User: Which surface does this antibody Fv cover on its target, a HypC/HybG/HupF family hydrogenase formation chaperone from a Hadesarchaea archaeon?

Target: MCWGVPAKIVKVEGLYAHVDFGGVKKQVLVGVEDIREGEIAVVHAGLIIGKIDEKSLAENLEFYREVIAANFMAEGLSSEEARKRAEEEIKKILQK

Starting Fv: VH: EVQLVESGGGLVQPKGSLKLSCAASGFTFSYFEMNWVRQAPGKGLEWVARINNEFRKYVTYYADSVKDRFTISRDDSQSMLYLQMNNLKTEDTAMYYCVRYGYDYWGQGTSVTVSS VL: DIQMTQSPASLSASVGETVTITCRASGNINNRLAWFQQKQGKSPQLLVYNANRLGDGVPSRFSGSGSGTQYSLKINSLQPEDFGSYYCQHSDSSPSTFGGGTKLEIK

Modelled complex:
């Protein structure tokens, strides 16, 4: 099963898209068709590999919280800080 | 560097079969939707088929001109894309290109000639 | 399916001239349009994506423009290496269809 970090799509430019990772906008490569601004991308290794809807994110909150936290820890945050930031990010994605 | 290398083309009689292969390297093949595009001699580019990644359940799509005769498939563990072509017609004569989504990298092509 | 109508089918021009190639889509493709160059005997190469963005390593004398259903590729100050065939392609929906091509020849 492919695992990826959920991130809001800010802009789509064909080959590339811009996604929001906890307030930080990053350019990522697009590997699949039919992604749109405002959707929740699944990002793995700098690449959009698919998308999920809010229902799917909500039904798998603990899994995606851990994935987002792991991403923050890879950027240098402590485990405690990363989990707090991951919870904030999920709330932001789901609130709109 | 991204590389796509097609093989398996050749001369085949009408109603015959041929299987094309594409070896991918330099990128994470399993994450990309993959395509076959063909070009008949002296003609333009024609999209043939697409296969999605594992996250999108490997769903396939075909041009009407090849539907029910061609089968696209992939082996992510070997980074290979395939096109099984059955019941070939002279109209299928073309250079066949392996292309990843984004169409930023193309293989060199493999030539298929369908002739009596 | 979205159909792409590309014009002209062929074009003769001299080194140093400026040329424009156009594509019309049968429906709105939301700037999801690419341009490709294909030199004789070679695979197509990406020039422009998202209507107006240059691919990596593409000279700035190439530019794309347009929106909605009408798009253009402009080549300023033609160089000898620019002669060949040009194709547009949409990627807004499946299938991703190509224009019929434009053969650009030296006059």
């Amino acid at each position: 099963m492919c695992w990826g970090v959920p991130a809001k799509i800010v802009k789509v430019e064909g080959l590339y898209a811009h996604v929001d990772f906890g307030g930080v906008k990053k350019q990522v490569l697009v590997g699949v068709e039919d992604i749109r601004e405002g959707e929740i991308a699944v990002v793995h290794a700098g690449l959009i590999i698919g998308k999920i809807d809010e229902k799917s994110l909500a039904e798998n909150l603990e899994f995606y919280r851990e994935v987002i936290a792991a991403n923050f820890m890879a950027e240098g945050l402590s485990s405690e800080e990363a989990r707090k930031r991951a919870e904030e990010e999920i709330k932001k994605i789901l609130q709109k | 560097e991204v590389q796509l290398v097609e093989s398996g083309g050749g001369l085949v009689q009408p109603k015959g079969s041929l299987k094309l292969s594409c070896a991918a390297s330099g990128f994470t093949f399993s994450y990309f939707e993959m395509n076959w595009v063909r070009q008949a001699p002296g003609k333009g580019l024609e999209w043939v088929a697409r296969i999605n990644n594992e996250f999108r359940k490997y769903v396939t799509y075909y041009a009407d001109s090849v539907k029910d005769r061609f089968t696209i498939s992939r082996d992510d563990s070997q980074s290979m894309l395939y096109l099984q072509m059955n019941n070939l017609k002279t109209e299928d004569t073309a250079m066949y290109y392996c292309v990843r989504y984004g169409y930023d990298y193309w293989g060199q092509g493999t030539s298929v000639t369908v002739s009596s | 399916d979205i159909q792409m109508t590309q014009s002209p089918a062929s074009l003769s021009a001299s080194v140093g001239e400026t040329v424009t190639i156009t594509c019309r889509a049968s429906g709105n493709i939301n700037n999801r349009l690419a341009w490709f160059q294909q030199k004789q005997g070679k695979s197509p190469q990406l020039l422009v994506y998202n209507a107006n963005r240059l691919g990596d390593g593409v000279p700035s004398r190439f530019s794309g423009s347009g929106s909605g259903t009408q798009y253009s590729l402009k080549i300023n100050s033609l160089q000898p290496e620019d002669f060949g065939s040009y194709y547009c392609q949409h990627s807004d929906s499946s299938p991703s269809t190509f224009g019929g091509g434009t053969k650009l020849e030296i006059k």

Model: The heavy chain covers the target's Leu29 to Glu33 stretch and a strand surface including Val42, His44, Leu47 and Ile49. The light chain lies over target Glu13, Leu15, Tyr16 and Arg36. Numbering is sequential along each chain. All structures and outcomes here come from modelling, with no experimental test.

User: Each step mutates the template, meaning the best design so far. What happens with glutamate in place of heavy-chain Tyr101 and lysine in place of light-chain Ser94?

Model: The pair is predicted to weaken binding, and the starting design remains the template. Tyr101, in CDR-H3, rests against target Val30 through Glu33, while Ser94 only grazes Glu33. The variant has no reliable pose, but replacing a ring with a negative charge near that acidic residue may be costly.

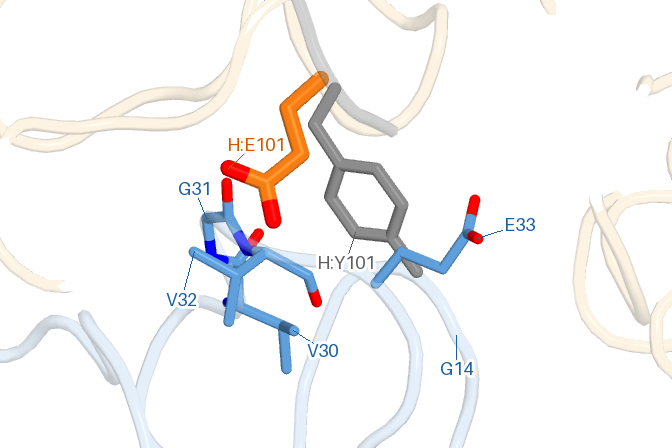
Glutamate in place of heavy-chain Tyr101, overlaid on the template's pose near target Val30 to Glu33, with the old side chain gray, the new orange and target residues blue. In every panel, a dashed line is a polar contact in that particular model; a bond that most other predictions lack is treated as absent in the text.

User: What about arginine in place of heavy-chain Glu54 and glutamate in place of heavy-chain Gly102?

Model: Predicted affinity is lower, with no dependable pose. Glu54 only brushes target Met1 and Cys2, and Gly102 brushes target Leu15, so lost contacts explain little. CDR-H3 may need glycine's small size or flexibility.

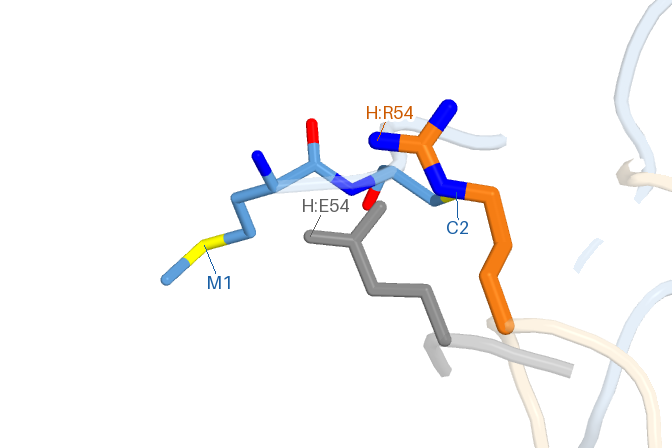
Arginine in place of heavy-chain Glu54, overlaid on the template's pose near target Met1 and Cys2.

User: And serine in place of heavy-chain Asn53, with asparagine in place of heavy-chain Tyr101?

Model: This variant is predicted to bind worse, and its placement is uncertain. Asn53, in CDR-H2, hydrogen-bonds to the backbone of target Ile49, which the shorter serine may not reach. Asparagine at 101 also offers less nonpolar surface to target Gly31 and Val32.

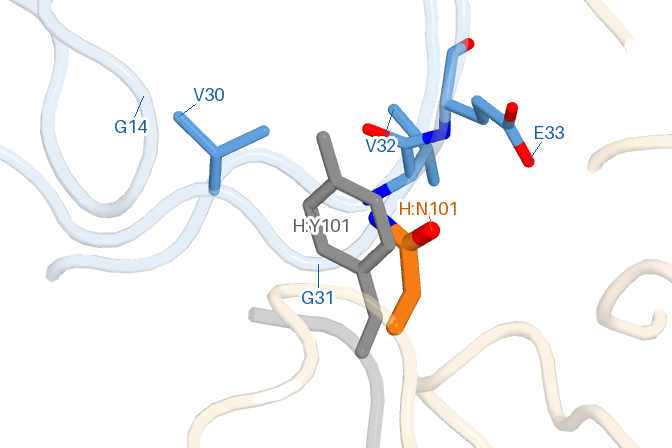
Asparagine in place of heavy-chain Tyr101, near target Val30 to Glu33.

User: How about arginine in place of heavy-chain Tyr31 and lysine in place of light-chain Arg53?

Model: Together they are predicted to strengthen binding greatly, and this becomes the template. Arg31, in CDR-H1, keeps tyrosine's packing against target Cys2, His44, Leu47 and Ile49 but loses the hydrogen bond to His44. Lys53 retains the salt bridge to target Glu13, adds packing there and no longer sits close to target Lys11. Reduced repulsion may help, though neither mutation can be credited alone.

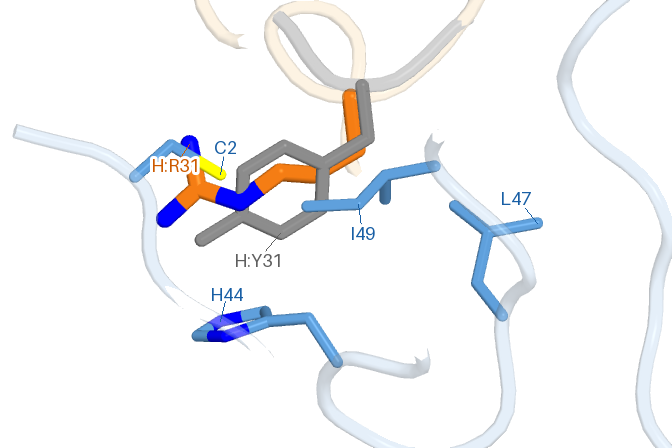
Arginine in place of heavy-chain Tyr31, near target Cys2, His44, Leu47 and Ile49.

User: What follows from tyrosine in place of light-chain Arg32 and tryptophan in place of light-chain Tyr49?

Model: The result is expected to be a much weaker binder, without a trustworthy pose. In the template, Arg32 hydrogen-bonds to the backbone of target Ile35, and framework residue Tyr49 lies against target Leu15 and Tyr16. The larger rings may not fit there.

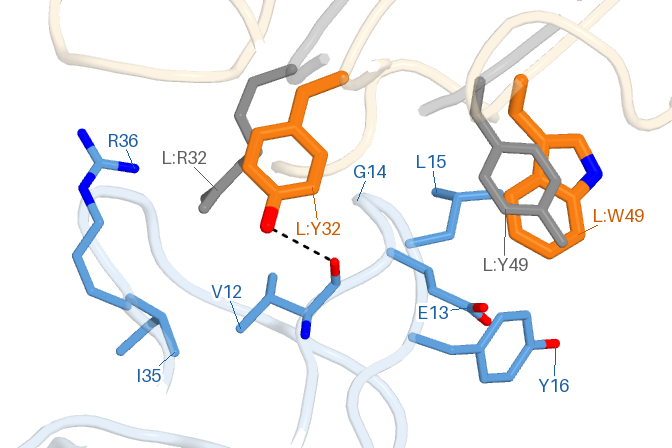
Tyrosine in place of light-chain Arg32 and tryptophan in place of light-chain Tyr49, near target Leu15, Tyr16, Ile35 and Arg36.

User: What about valine in place of heavy-chain Phe32 and glutamate in place of heavy-chain Arg50?

Model: That combination is predicted to be deleterious. Valine still touches target Gly31 and Leu47, but the salt bridge from position 50 to target Glu33 gives way to neighbouring negative charges. Heavy-chain Asn52 and Arg56 pick up bonds to that glutamate, apparently without compensating.

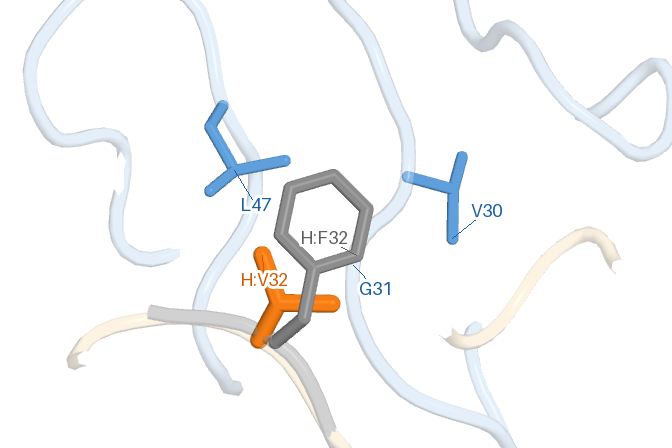
Valine in place of heavy-chain Phe32, near target Gly31 and Leu47.

User: And isoleucine in place of heavy-chain Phe55, with lysine in place of heavy-chain Arg56?

Model: Predicted affinity is far lower, and the pose is unresolved. Phe55 covers target Val42, Ile49 and Gly50, while Arg56 contacts target Val32 and hydrogen-bonds to the backbone of target Glu33. Both swaps preserve general chemistry, so shape or hydrogen-bond geometry may matter.

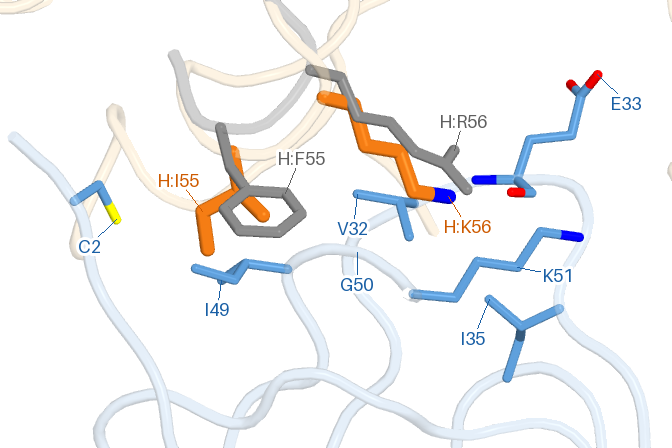
Isoleucine in place of heavy-chain Phe55 and lysine in place of heavy-chain Arg56, overlaid on the template's pose near target Val32, Glu33, Ile49 and Gly50.

User: What of leucine in place of heavy-chain Glu33 and aspartate in place of heavy-chain Gly102?

Model: These are predicted to weaken binding sharply, leaving no credible pose. Heavy-chain Glu33 pairs backbone to backbone with target Gly31 and also bonds to the backbone of target Glu33. Leucine's side chain cannot hydrogen-bond, and aspartate may crowd the space beside target Leu15.

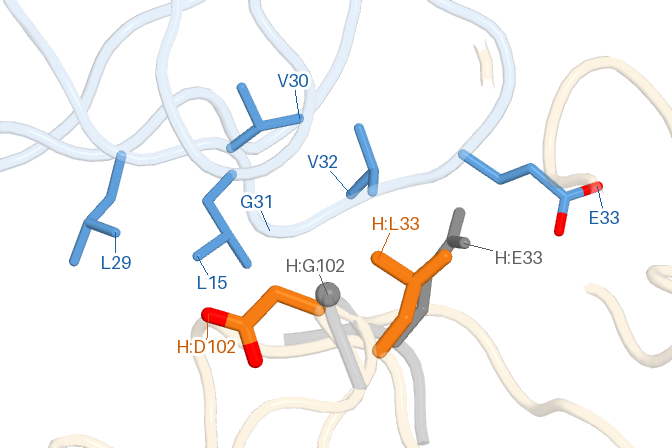
Leucine in place of heavy-chain Glu33 and aspartate in place of heavy-chain Gly102, overlaid on the template's pose near target Leu15 and Gly31 to Glu33.

User: How does asparagine in place of heavy-chain Glu33 fare with proline in place of heavy-chain Tyr101?

Model: This step is predicted to be neutral, so the template stays. Asn33 keeps the backbone pairing with target Gly31 and hydrogen-bonds to target Glu33 without charge repulsion. Proline contacts target Gly31 through Glu33 but misses Val30. Light-chain Ser94 gains bonds to target Asp34 while heavy-chain Arg56 loses its contacts, so gains and losses may cancel.

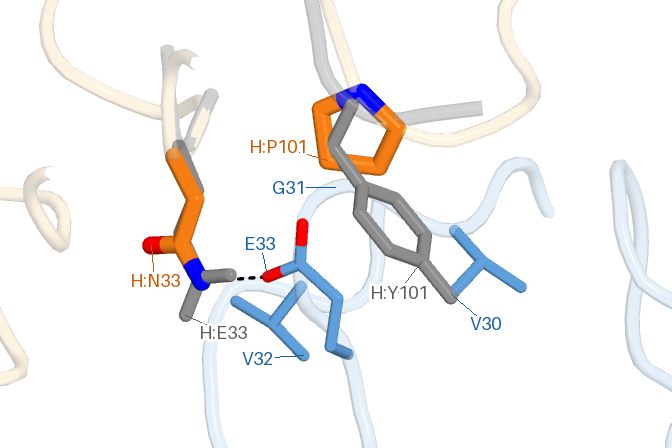
Proline in place of heavy-chain Tyr101 and asparagine in place of heavy-chain Glu33, near target Val30 to Glu33.

User: What about leucine in place of heavy-chain Phe32 and glutamine in place of heavy-chain Glu54?

Model: The variant is predicted to bind much worse and cannot be placed reliably. Position 54 hardly meets the target, whereas Phe32 sits against target Gly31 and Leu47. A flat ring may fit there better, although glutamine could share the blame.

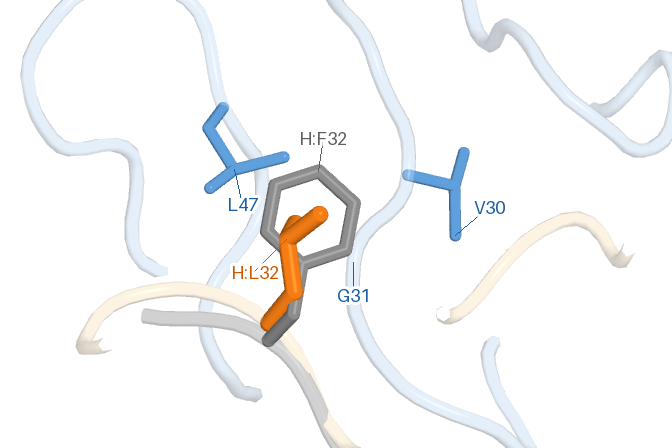
Leucine in place of heavy-chain Phe32, overlaid on the template's pose near target Gly31 and Leu47.

User: And valine in place of heavy-chain Glu33, with serine in place of light-chain Pro95?

Model: Predicted affinity is much lower, with the pose in doubt. Valine, like leucine, removes a polar side chain facing the target's Gly31 to Glu33 loop. Pro95 makes no lasting target contact, but its loss could loosen CDR-L3.

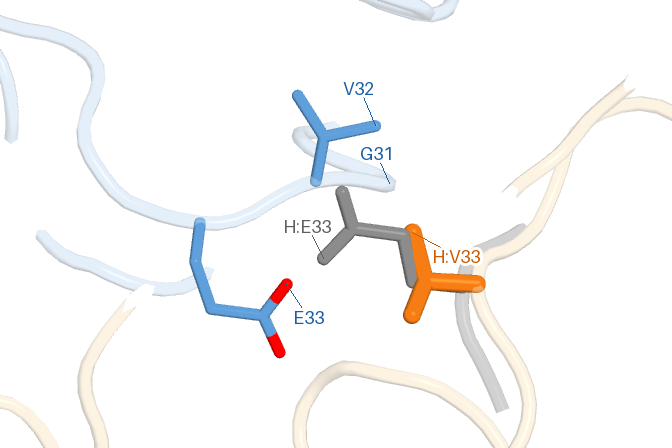
Valine in place of heavy-chain Glu33, near target Gly31, Val32 and Glu33.

User: What happens with leucine in place of heavy-chain Phe55 and arginine in place of light-chain Lys53?

Model: This design is expected to be a weaker binder. Leucine keeps the contacts with target Val42, Ile49 and Gly50 and adds Trp3. Arginine still forms the salt bridge to target Glu13, but loses packing there and again approaches target Lys11. That fits a preference for lysine without isolating it.

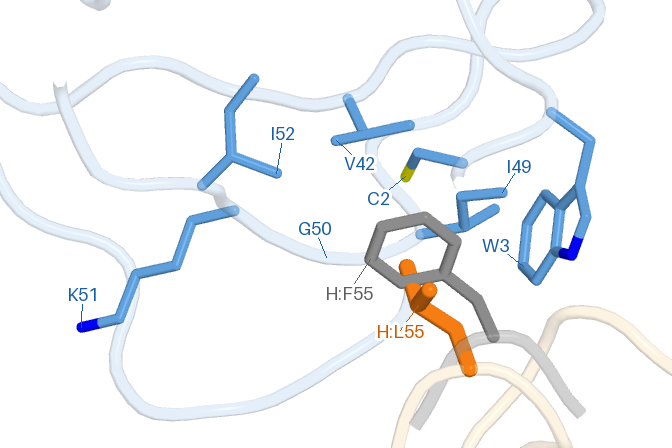
Leucine in place of heavy-chain Phe55, near target Trp3, Val42, Ile49 and Gly50.

User: How about glutamate in place of heavy-chain Arg31 and aspartate in place of light-chain Ser94?

Model: Predicted affinity is about the same, and the template is unchanged. Glu31 gives up target Cys2 but hydrogen-bonds to His44 and keeps Leu47 and Ile49. Asp94 brings a negative charge near target Glu33, possibly offsetting the new bond.

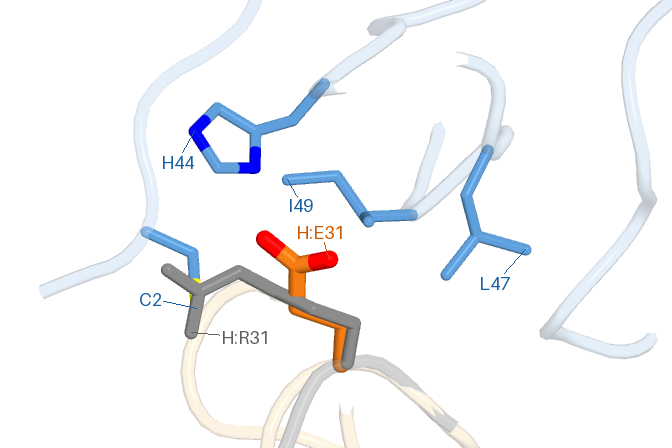
Glutamate in place of heavy-chain Arg31, near target Cys2, His44, Leu47 and Ile49.

User: And aspartate in place of heavy-chain Arg31, with histidine in place of heavy-chain Phe32?

Model: The pair is predicted to be beneficial and becomes the template. Asp31 also trades contact with target Cys2 for a hydrogen bond to His44, still touching Leu47 and Ile49. His32 keeps target Leu47 but loses Gly31, and light-chain Arg32 loses its bond to target Ile35. The His44 bond plausibly contributes, though both mutations arrive together.

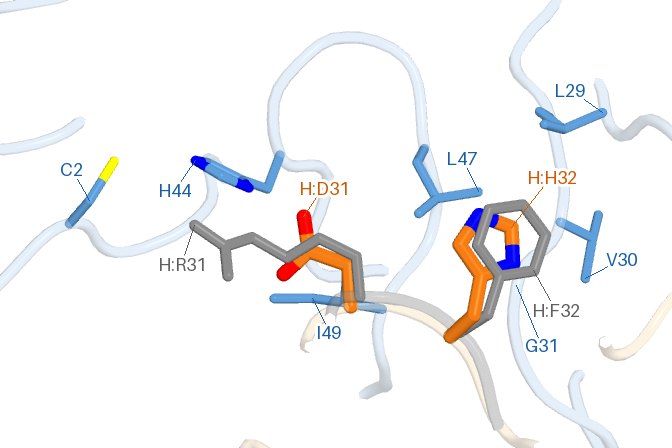
Aspartate in place of heavy-chain Arg31 and histidine in place of heavy-chain Phe32, near target Gly31, His44, Leu47 and Ile49.

User: What about leucine in place of heavy-chain Asp31 and valine in place of heavy-chain Asn53?

Model: They are predicted to weaken binding substantially. Leu31 preserves the packing but cannot hydrogen-bond to target His44. Val53 touches target Val32 and loses the bond to the backbone of target Ile49. Nonpolar contact seems a poor substitute for these bonds.

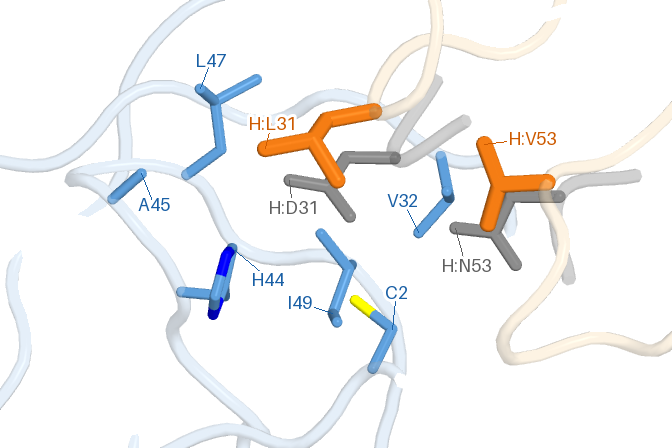
Leucine in place of heavy-chain Asp31 and valine in place of heavy-chain Asn53, near target Val32, His44, Leu47 and Ile49.

User: What comes of phenylalanine in place of heavy-chain His32 and proline in place of heavy-chain Tyr101?

Model: This variant is predicted to bind better and takes over as the template. Phe32 regains target Gly31, while Pro101 retains target Gly31 and Val32 but leaves Val30 and Glu33. Target Asp34 gains a salt bridge with heavy-chain Arg50 and a backbone hydrogen bond with light-chain Ser94. The compact proline may let the target's acidic loop settle differently, though the restored phenylalanine could matter too.

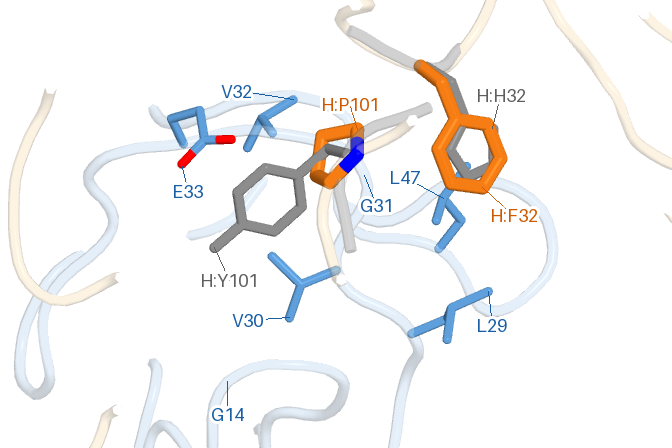
Proline in place of heavy-chain Tyr101 and phenylalanine in place of heavy-chain His32, near target Val30 to Glu33 and Leu47.

User: And glutamate in place of heavy-chain Phe55, with lysine in place of light-chain Ser93?

Model: The effect is predicted to be neutral, so the template stands. Glu55 keeps target Ile49 but loses Val42 and Gly50. Lys93, like serine, only skims target Asp34 and Arg36, while light-chain Ser94 adds a hydrogen bond to Asp34. The contacts don't fully explain why losing the ring is tolerated.

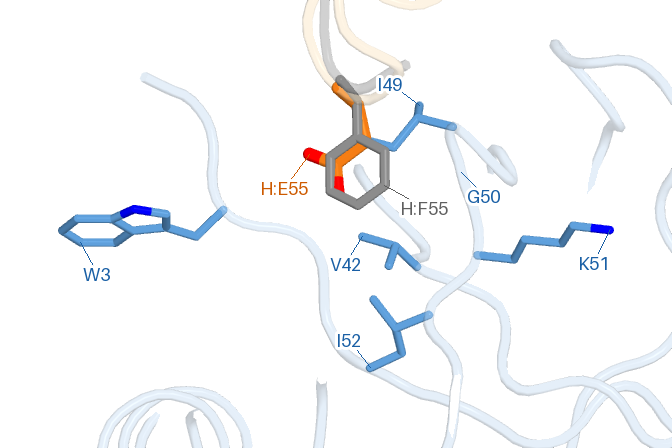
Glutamate in place of heavy-chain Phe55, near target Val42, Ile49 and Gly50.

User: Which design is best overall?

Model: The current template, with aspartate in place of heavy-chain Tyr31, proline in place of heavy-chain Tyr101 and lysine in place of light-chain Arg53. Its predicted affinity is far higher than the starting design's, and its interface is confidently modelled.

Final Fv: VH: EVQLVESGGGLVQPKGSLKLSCAASGFTFSDFEMNWVRQAPGKGLEWVARINNEFRKYVTYYADSVKDRFTISRDDSQSMLYLQMNNLKTEDTAMYYCVRPGYDYWGQGTSVTVSS VL: DIQMTQSPASLSASVGETVTITCRASGNINNRLAWFQQKQGKSPQLLVYNANKLGDGVPSRFSGSGSGTQYSLKINSLQPEDFGSYYCQHSDSSPSTFGGGTKLEIK

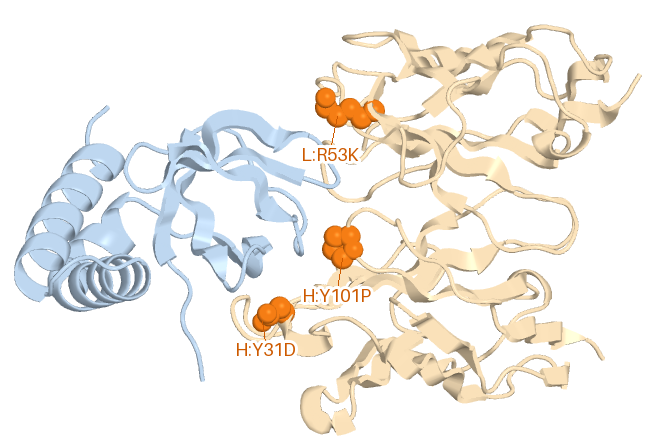
The whole final complex, with the target pale blue, the binder pale orange and side chains that differ from the start as orange spheres.

User: So what does this target want from a binder?

Model: The predictions favor polar anchors amid close packing, though paired mutations make each assignment tentative. On the heavy chain, they favor Asp31 bonding to target His44, a ring at 32 against target Leu47, a polar residue at 33 along the target's Gly31 loop, and Asn53 bonding to the backbone of target Ile49. Heavy-chain Arg50 and Arg56 suit the target's acidic loop, and proline fits at 101. Heavy-chain Phe55 covers the patch around target Ile49 but appears replaceable in some settings.

On the light chain, they favor Lys53 beside target Glu13, Tyr49 against target Leu15 and Tyr16, and Ser94 near target Asp34.

They argue against aliphatic residues at heavy-chain 31, 32, 33 and 53, acidic ones at heavy-chain 50, 101 and 102, and adding bulkier rings at light-chain 32 and 49 together.